A helical minibinder against ribosomal protein uL24

The starting design is a 94-residue helical minibinder that lies across several strands and loops of its target, the large ribosomal subunit protein uL24 from Bacillota. Every structure and outcome described here is a prediction, with no binding measurements behind it.

Target sequence: MKIKRDDTVIVISGDDKGTKGKVIATSPEENKVIVSGVHVVNKHTKARKEGDQAGIIKVEGAIYADKVLLYCDNCKKGVRTAYSIENGKKTRVCAKCRKKI

Starting binder sequence: GNELIELILERFRDILRRKLNGRDAEKFERLVRKFLEDNYDEEFENNLNTLASLIYFIAQLKGRGFGLDYDDFFDDFAEAAREAYYEFRRRRQQ

The binder's fourth helix rests on the target's strands. Its F57 sits among target A25, T26, S27, K32, V33, I34 and A62, and its Y56 lies against target V41, K43, V59 and G61. The fifth helix presents acidic side chains to target K43, K46 and R48, while binder N39, D41 and E43 reach the region around target A25, R5 and K22. Each variant is made from the incumbent, the best design so far, and compared with it. Mutations always refer to the binder.

1. The first variant combines Y40W, A52I, L61A and K62N. Loop residue Y40 grazes target R5. In helix 4, A52 grazes target I57 and V59, L61 leans on target E30 and K32, and K62 pairs with E30. The set is predicted to be severely damaging. No reliable bound arrangement emerges; giving up both contacts with E30 could be responsible, but the mutations cannot be separated.

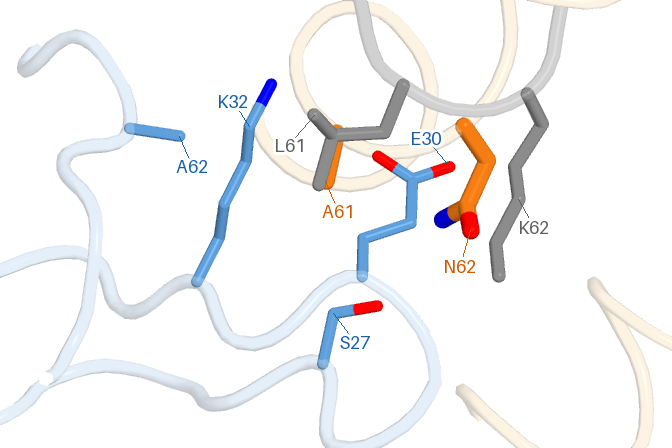
L61A and K62N near target S27, E30, K32 and A62, with old side chains in gray, new ones in orange and target residues in blue. Dashes in these pictures mark polar contacts in a single prediction; some don't hold up in repeat predictions, and the text doesn't count them.

2. R82P replaces a helix 5 arginine that only brushes target D52. The variant scores below the incumbent, and its placement on the target becomes uncertain. With so little direct contact to lose, the likelier cause is proline disturbing the helix that carries the acidic residues.

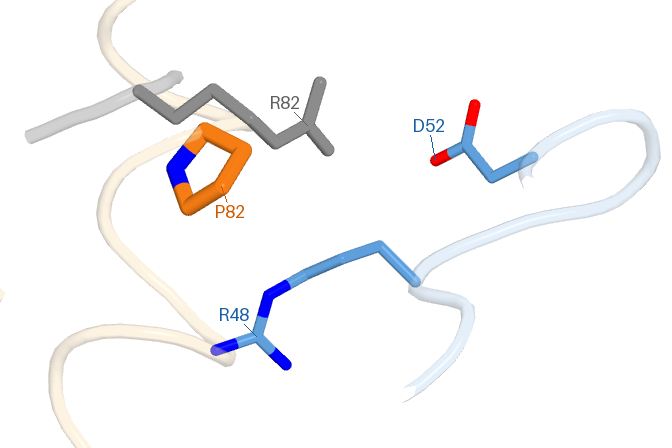
R82P beside target R48 and D52.

3. Next come F35Y, D41N, F57M and D76Y. F35, in helix 2, lightly touches target A25 through S27, and F57 fills its broad patch. D41 forms a salt bridge with target R5, close to the like charge of target D6, and D76 pairs with target R48. The combination is predicted to be tolerated, with no real gain, and is not kept. Y35 hydrogen-bonds to target S27, E29 and E30, N41 hydrogen-bonds to D6, and Y76 rests on R48. M57 covers less of the patch, while binder F44 and T50 pick up target I24. These new contacts may offset the lost salt bridges.

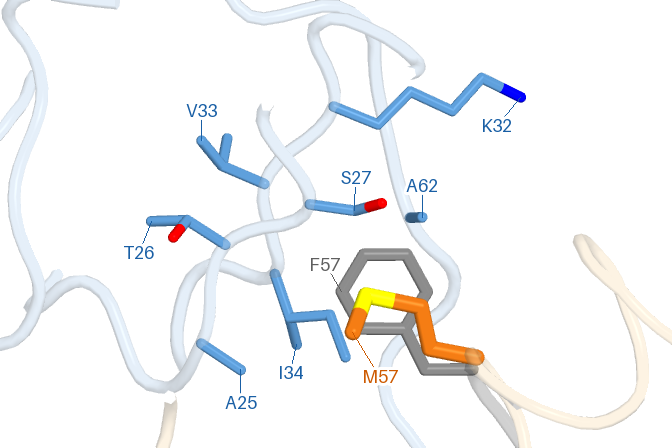
F57M against target A25, T26, S27, K32, V33, I34 and A62.

4. L61R puts a positive charge where leucine lies against target E30 and K32. The score is essentially level, so the incumbent stays. R61 sits near the like charge of K32, and binder F57 trades target A25, T26 and V33 for E30. The position seems exposed enough to accommodate a long charged side chain without profiting from it.

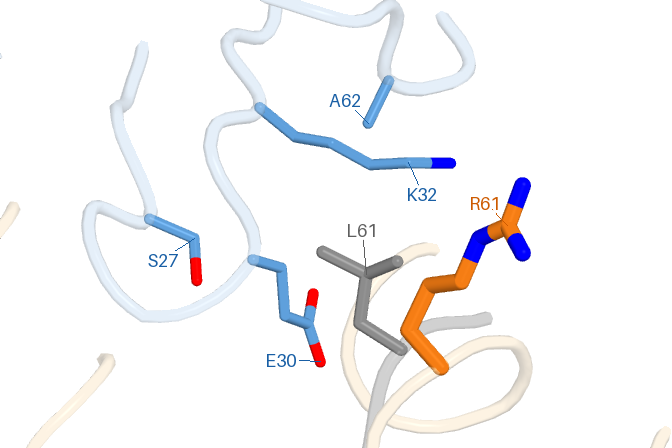
L61R near target S27, E30, K32 and A62.

5. Q60D shortens a helix 4 residue that hydrogen-bonds to the backbone of target A62. Predicted binding is about the same, and the mutation is dropped. D60 makes no lasting contact, and binder F57 again slips away from target A25, T26 and V33. The glutamine's hydrogen bond appears dispensable.

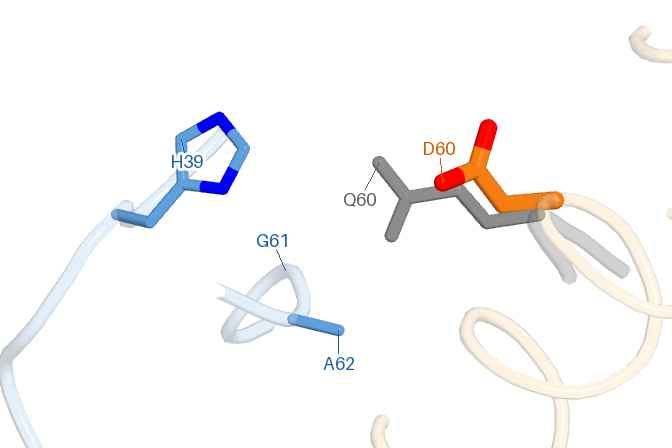
Q60D near target H39, G61 and A62.

6. D41E lengthens the partner of target R5, and F74K replaces a helix 5 ring that rests on target K43 and I57. This variant is predicted to bind more weakly, with no dependable docking geometry. A lysine beside K43 would swap nonpolar packing for repulsion, although the longer acid at 41 may contribute too.

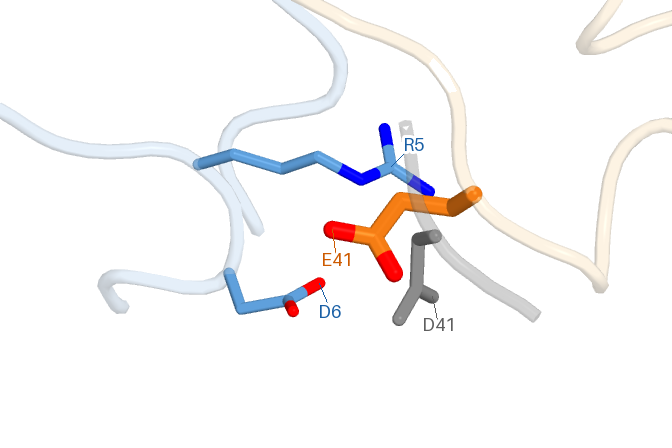
D41E beside target R5 and D6.

7. Y40W is now made alone, enlarging the loop residue that grazes target R5. It is predicted to be advantageous and becomes the incumbent. W40 itself has no steady hold on the target. Instead, binder E43 gains a salt bridge with R5 while approaching target D6, binder F44 settles against R5, and binder S53 loses its hydrogen bond to the backbone of target E60. The benefit looks indirect, perhaps through the way the loop positions helix 3. The tryptophan alone therefore does not account for the first variant's result.

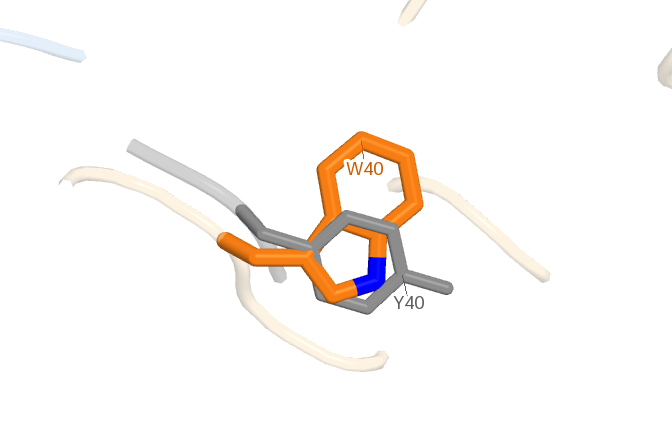
Y40W, with no target residue close enough to be drawn.

8. F44Y adds a hydroxyl to the helix 3 ring lying on target R5 and I24, and E79D shortens a helix 5 acid lying on target R48. The pair is inferior by the score. Y44 exchanges its packing for a hydrogen bond to the I24 backbone, and D79 still touches R48 but is close to target D52. Binder E43 loses its bridge to R5, although the W40 backbone gains a hydrogen bond there. Either the lost packing or the repulsion between acids could explain the decline.

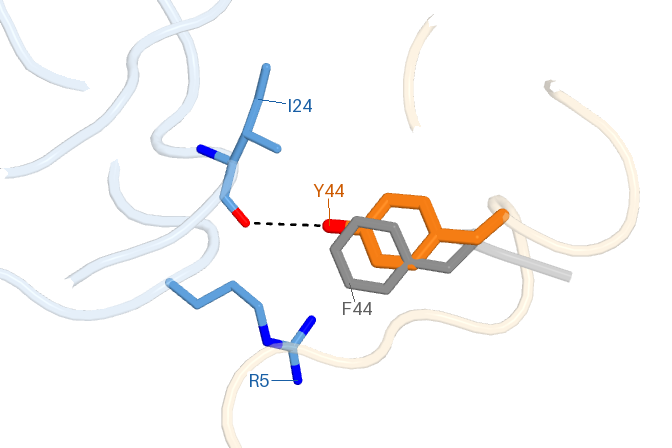
F44Y beside target R5 and I24.

9. L54N and Y70S alter residues with only glancing contacts: L54, in helix 4, with target A25 and I34, and Y70, in helix 5, with target K43. The variant scores far below the incumbent and has no convincing bound position. Those faint contacts do not explain such a loss. One or both side chains may support the binder's own fold, which small polar replacements could loosen.

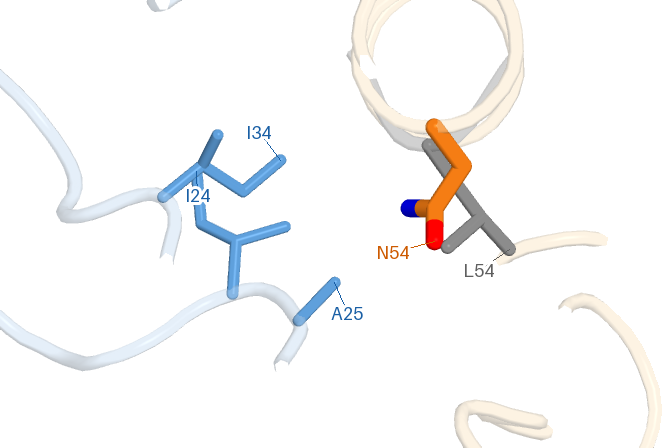
L54N near target I24, A25 and I34.

10. N39A trims a helix 2 residue that in this incumbent lightly touches target R5, A25 and T26, while F57W enlarges the ring on the central patch. Much weaker binding is predicted, and the complex is no longer well defined. Tryptophan may be too bulky for a site that accepts phenylalanine and methionine, but the missing asparagine could matter as much.

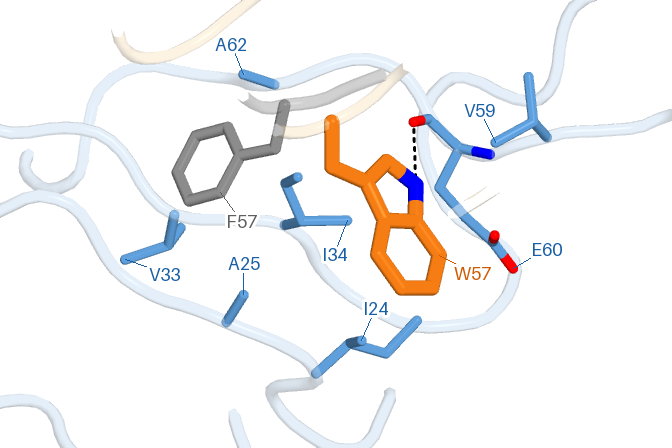
F57W among target I24, A25, V33, I34, V59, E60 and A62.

11. N39K changes that same asparagine, near target R5, A25 and T26, by itself. The mutation is predicted to be severely damaging, leaving no trustworthy model of the complex. Position 39 is evidently sensitive despite its light contacts. Lysine would bring a positive charge toward R5, and, like alanine, it lacks the short amide that hydrogen-bonds to the T26 backbone in the starting design.

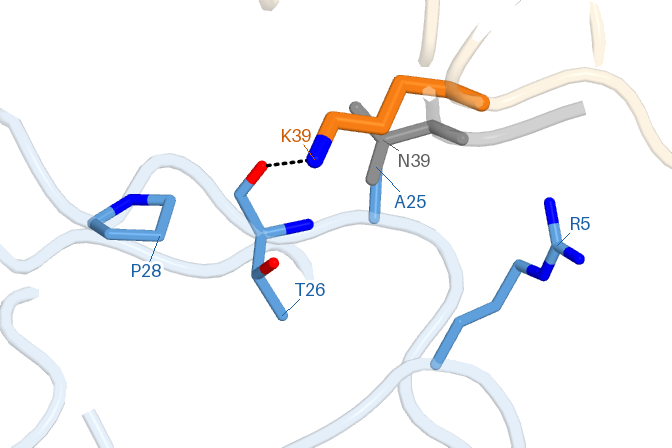
N39K near target R5, A25, T26 and P28.

12. A52F places a ring where alanine grazes target I57 and V59, and F57R puts a charge on the central patch. The result is far inferior by the score, with the binding mode unresolved. Burying arginine against target A25, V33 and I34 is probably costly, and F52 may also crowd the interface.

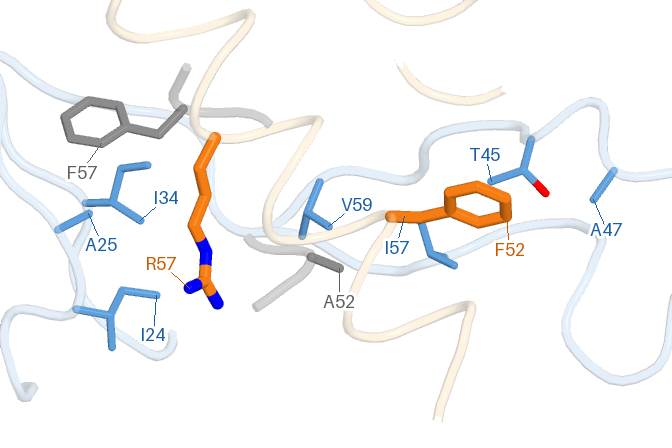
F57R and A52F near target I24, A25, I34, I57 and V59.

13. E43Q and E79S remove two acids. E43 bridges to target R5 and K22 but lies near target D6, and E79 rests on target R48. The variant is predicted to bind more tightly and takes over as the incumbent. Q43 only brushes target R5, D6 and I24, while S79 keeps the contact with R48. Binder S53 regains the backbone of target E60, and binder F44 leaves R5. Relief of repulsion near target D6 or D52 may outweigh the lost salt bridges, though neither mutation is tested alone.

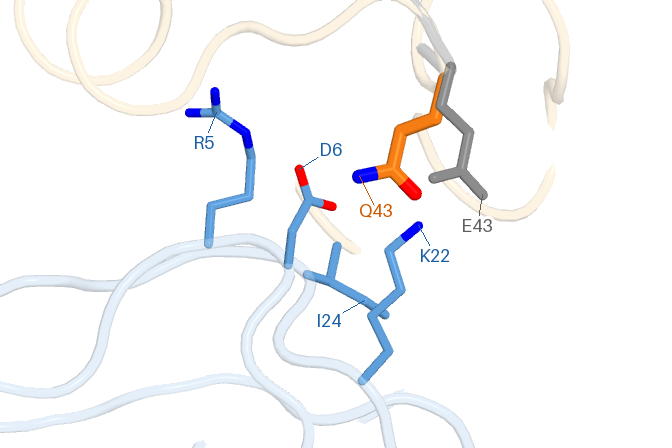
E43Q near target R5, D6, K22 and I24.

14. This variant carries D41E, L61K, D75R and D76E. D41 pairs with target R5, L61 touches target E30, D75 lies on target K46, and both D75 and D76 pair with target R48. It falls far below the incumbent in score, and no credible complex is found. The charge reversal at 75, facing K46 and R48, is the natural suspect. However, D41E has now appeared in two losing variants and cannot be cleared.

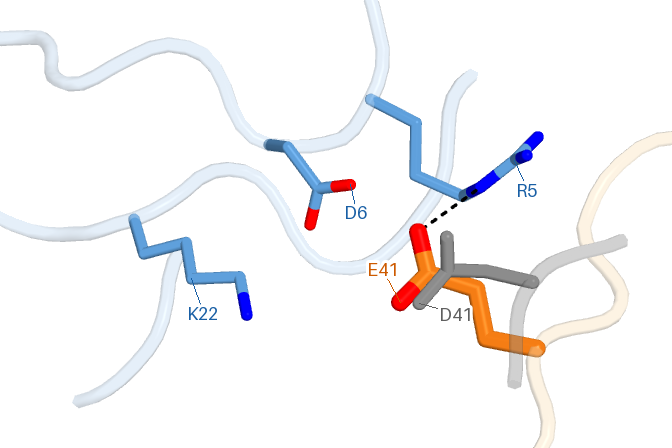
D41E near target R5, D6 and K22.

15. D14E, N49T, A52L and Y85W are made together. D14 in helix 1, N49 in helix 4 and Y85 in helix 5 have no persistent target contacts, and A52 grazes target I57 and V59. The set scores above the incumbent and replaces it. L52 now packs against I57, T49 brushes target K58, and E14 and W85 stay off the target. Leucine filling a nonpolar gap is a plausible explanation, but it is not isolated. Isoleucine and phenylalanine at 52 occur in losing combinations, so either shape matters or their companions were at fault.

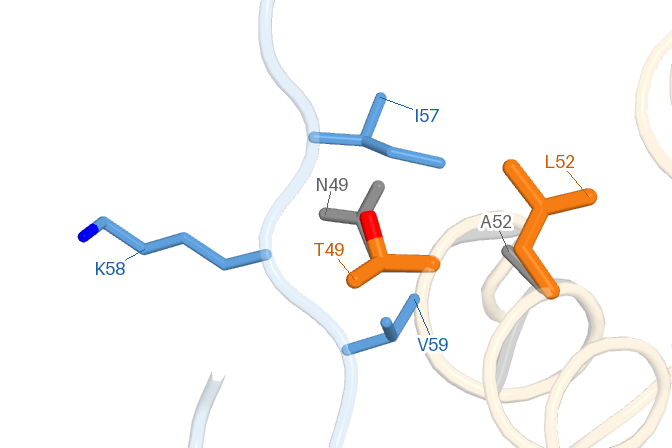
A52L and N49T beside target I57, K58 and V59.

16. Y56F removes the hydroxyl from the ring lying on target V41, K43, V59, E60 and G61. The change is predicted to be neutral and is not adopted. F56 keeps the same neighbors, and binder Q60 adds a contact with G61, suggesting that the ring does the work here.

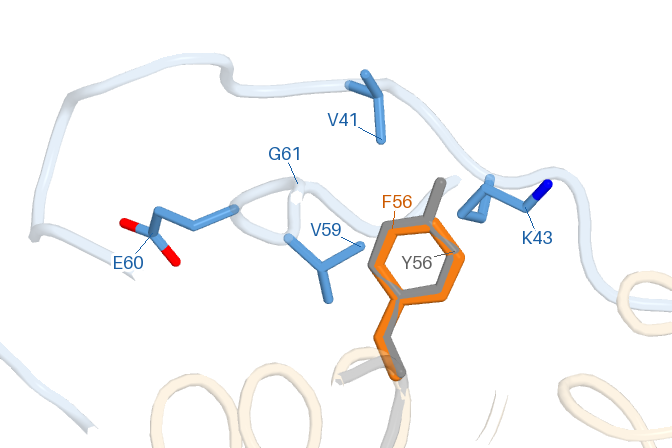
Y56F against target V41, K43, V59, E60 and G61.

The best design overall is variant 15, which carries D14E, Y40W, E43Q, N49T, A52L, E79S and Y85W. It scores far above the starting design, and its interface is modelled with confidence.

Final binder sequence: GNELIELILERFREILRRKLNGRDAEKFERLVRKFLEDNWDEQFENNLTTLLSLIYFIAQLKGRGFGLDYDDFFDDFASAAREAWYEFRRRRQQ

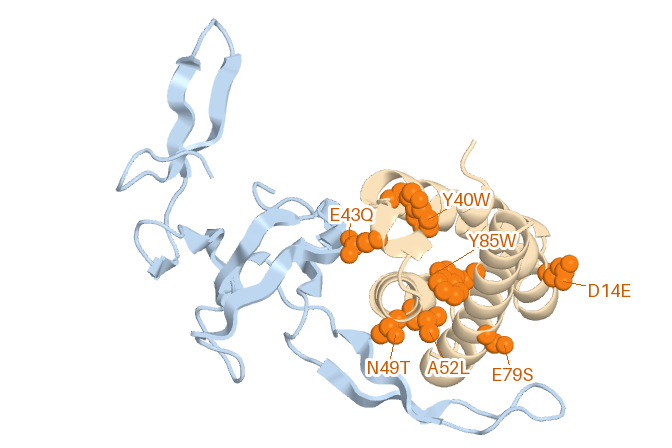
The final complex, with the target in pale blue, the binder in pale orange and side chains that differ from the start as orange spheres.

The predictions favor a nonpolar center on binder helix 4: phenylalanine at 57 on the patch around target A25 and I34, tyrosine or phenylalanine at 56 over target V41 and V59, and leucine at 52 against target I57. Binder F44 and F74 extend this packing to target I24 and I57, and S53 hydrogen-bonds to target E60. Around that center, the favored design matches charges, pairing binder D41 with target R5, D71 with K43, D75 and D76 with R48, E83 with K49, and K62 with E29 and E30. It also has asparagine at 39, tryptophan at 40 and neutral residues at 43 and 79, where target acids lie close to the basic ones. Positions 60 and 61 allow some latitude.

The clearest things to avoid are lysine at 39 and proline at 82. On the weaker evidence of combined mutations, the predictions also disfavor tryptophan or arginine at 57, positive charge at 74 or 75, glutamate at 41, and small polar residues at 54 and 70.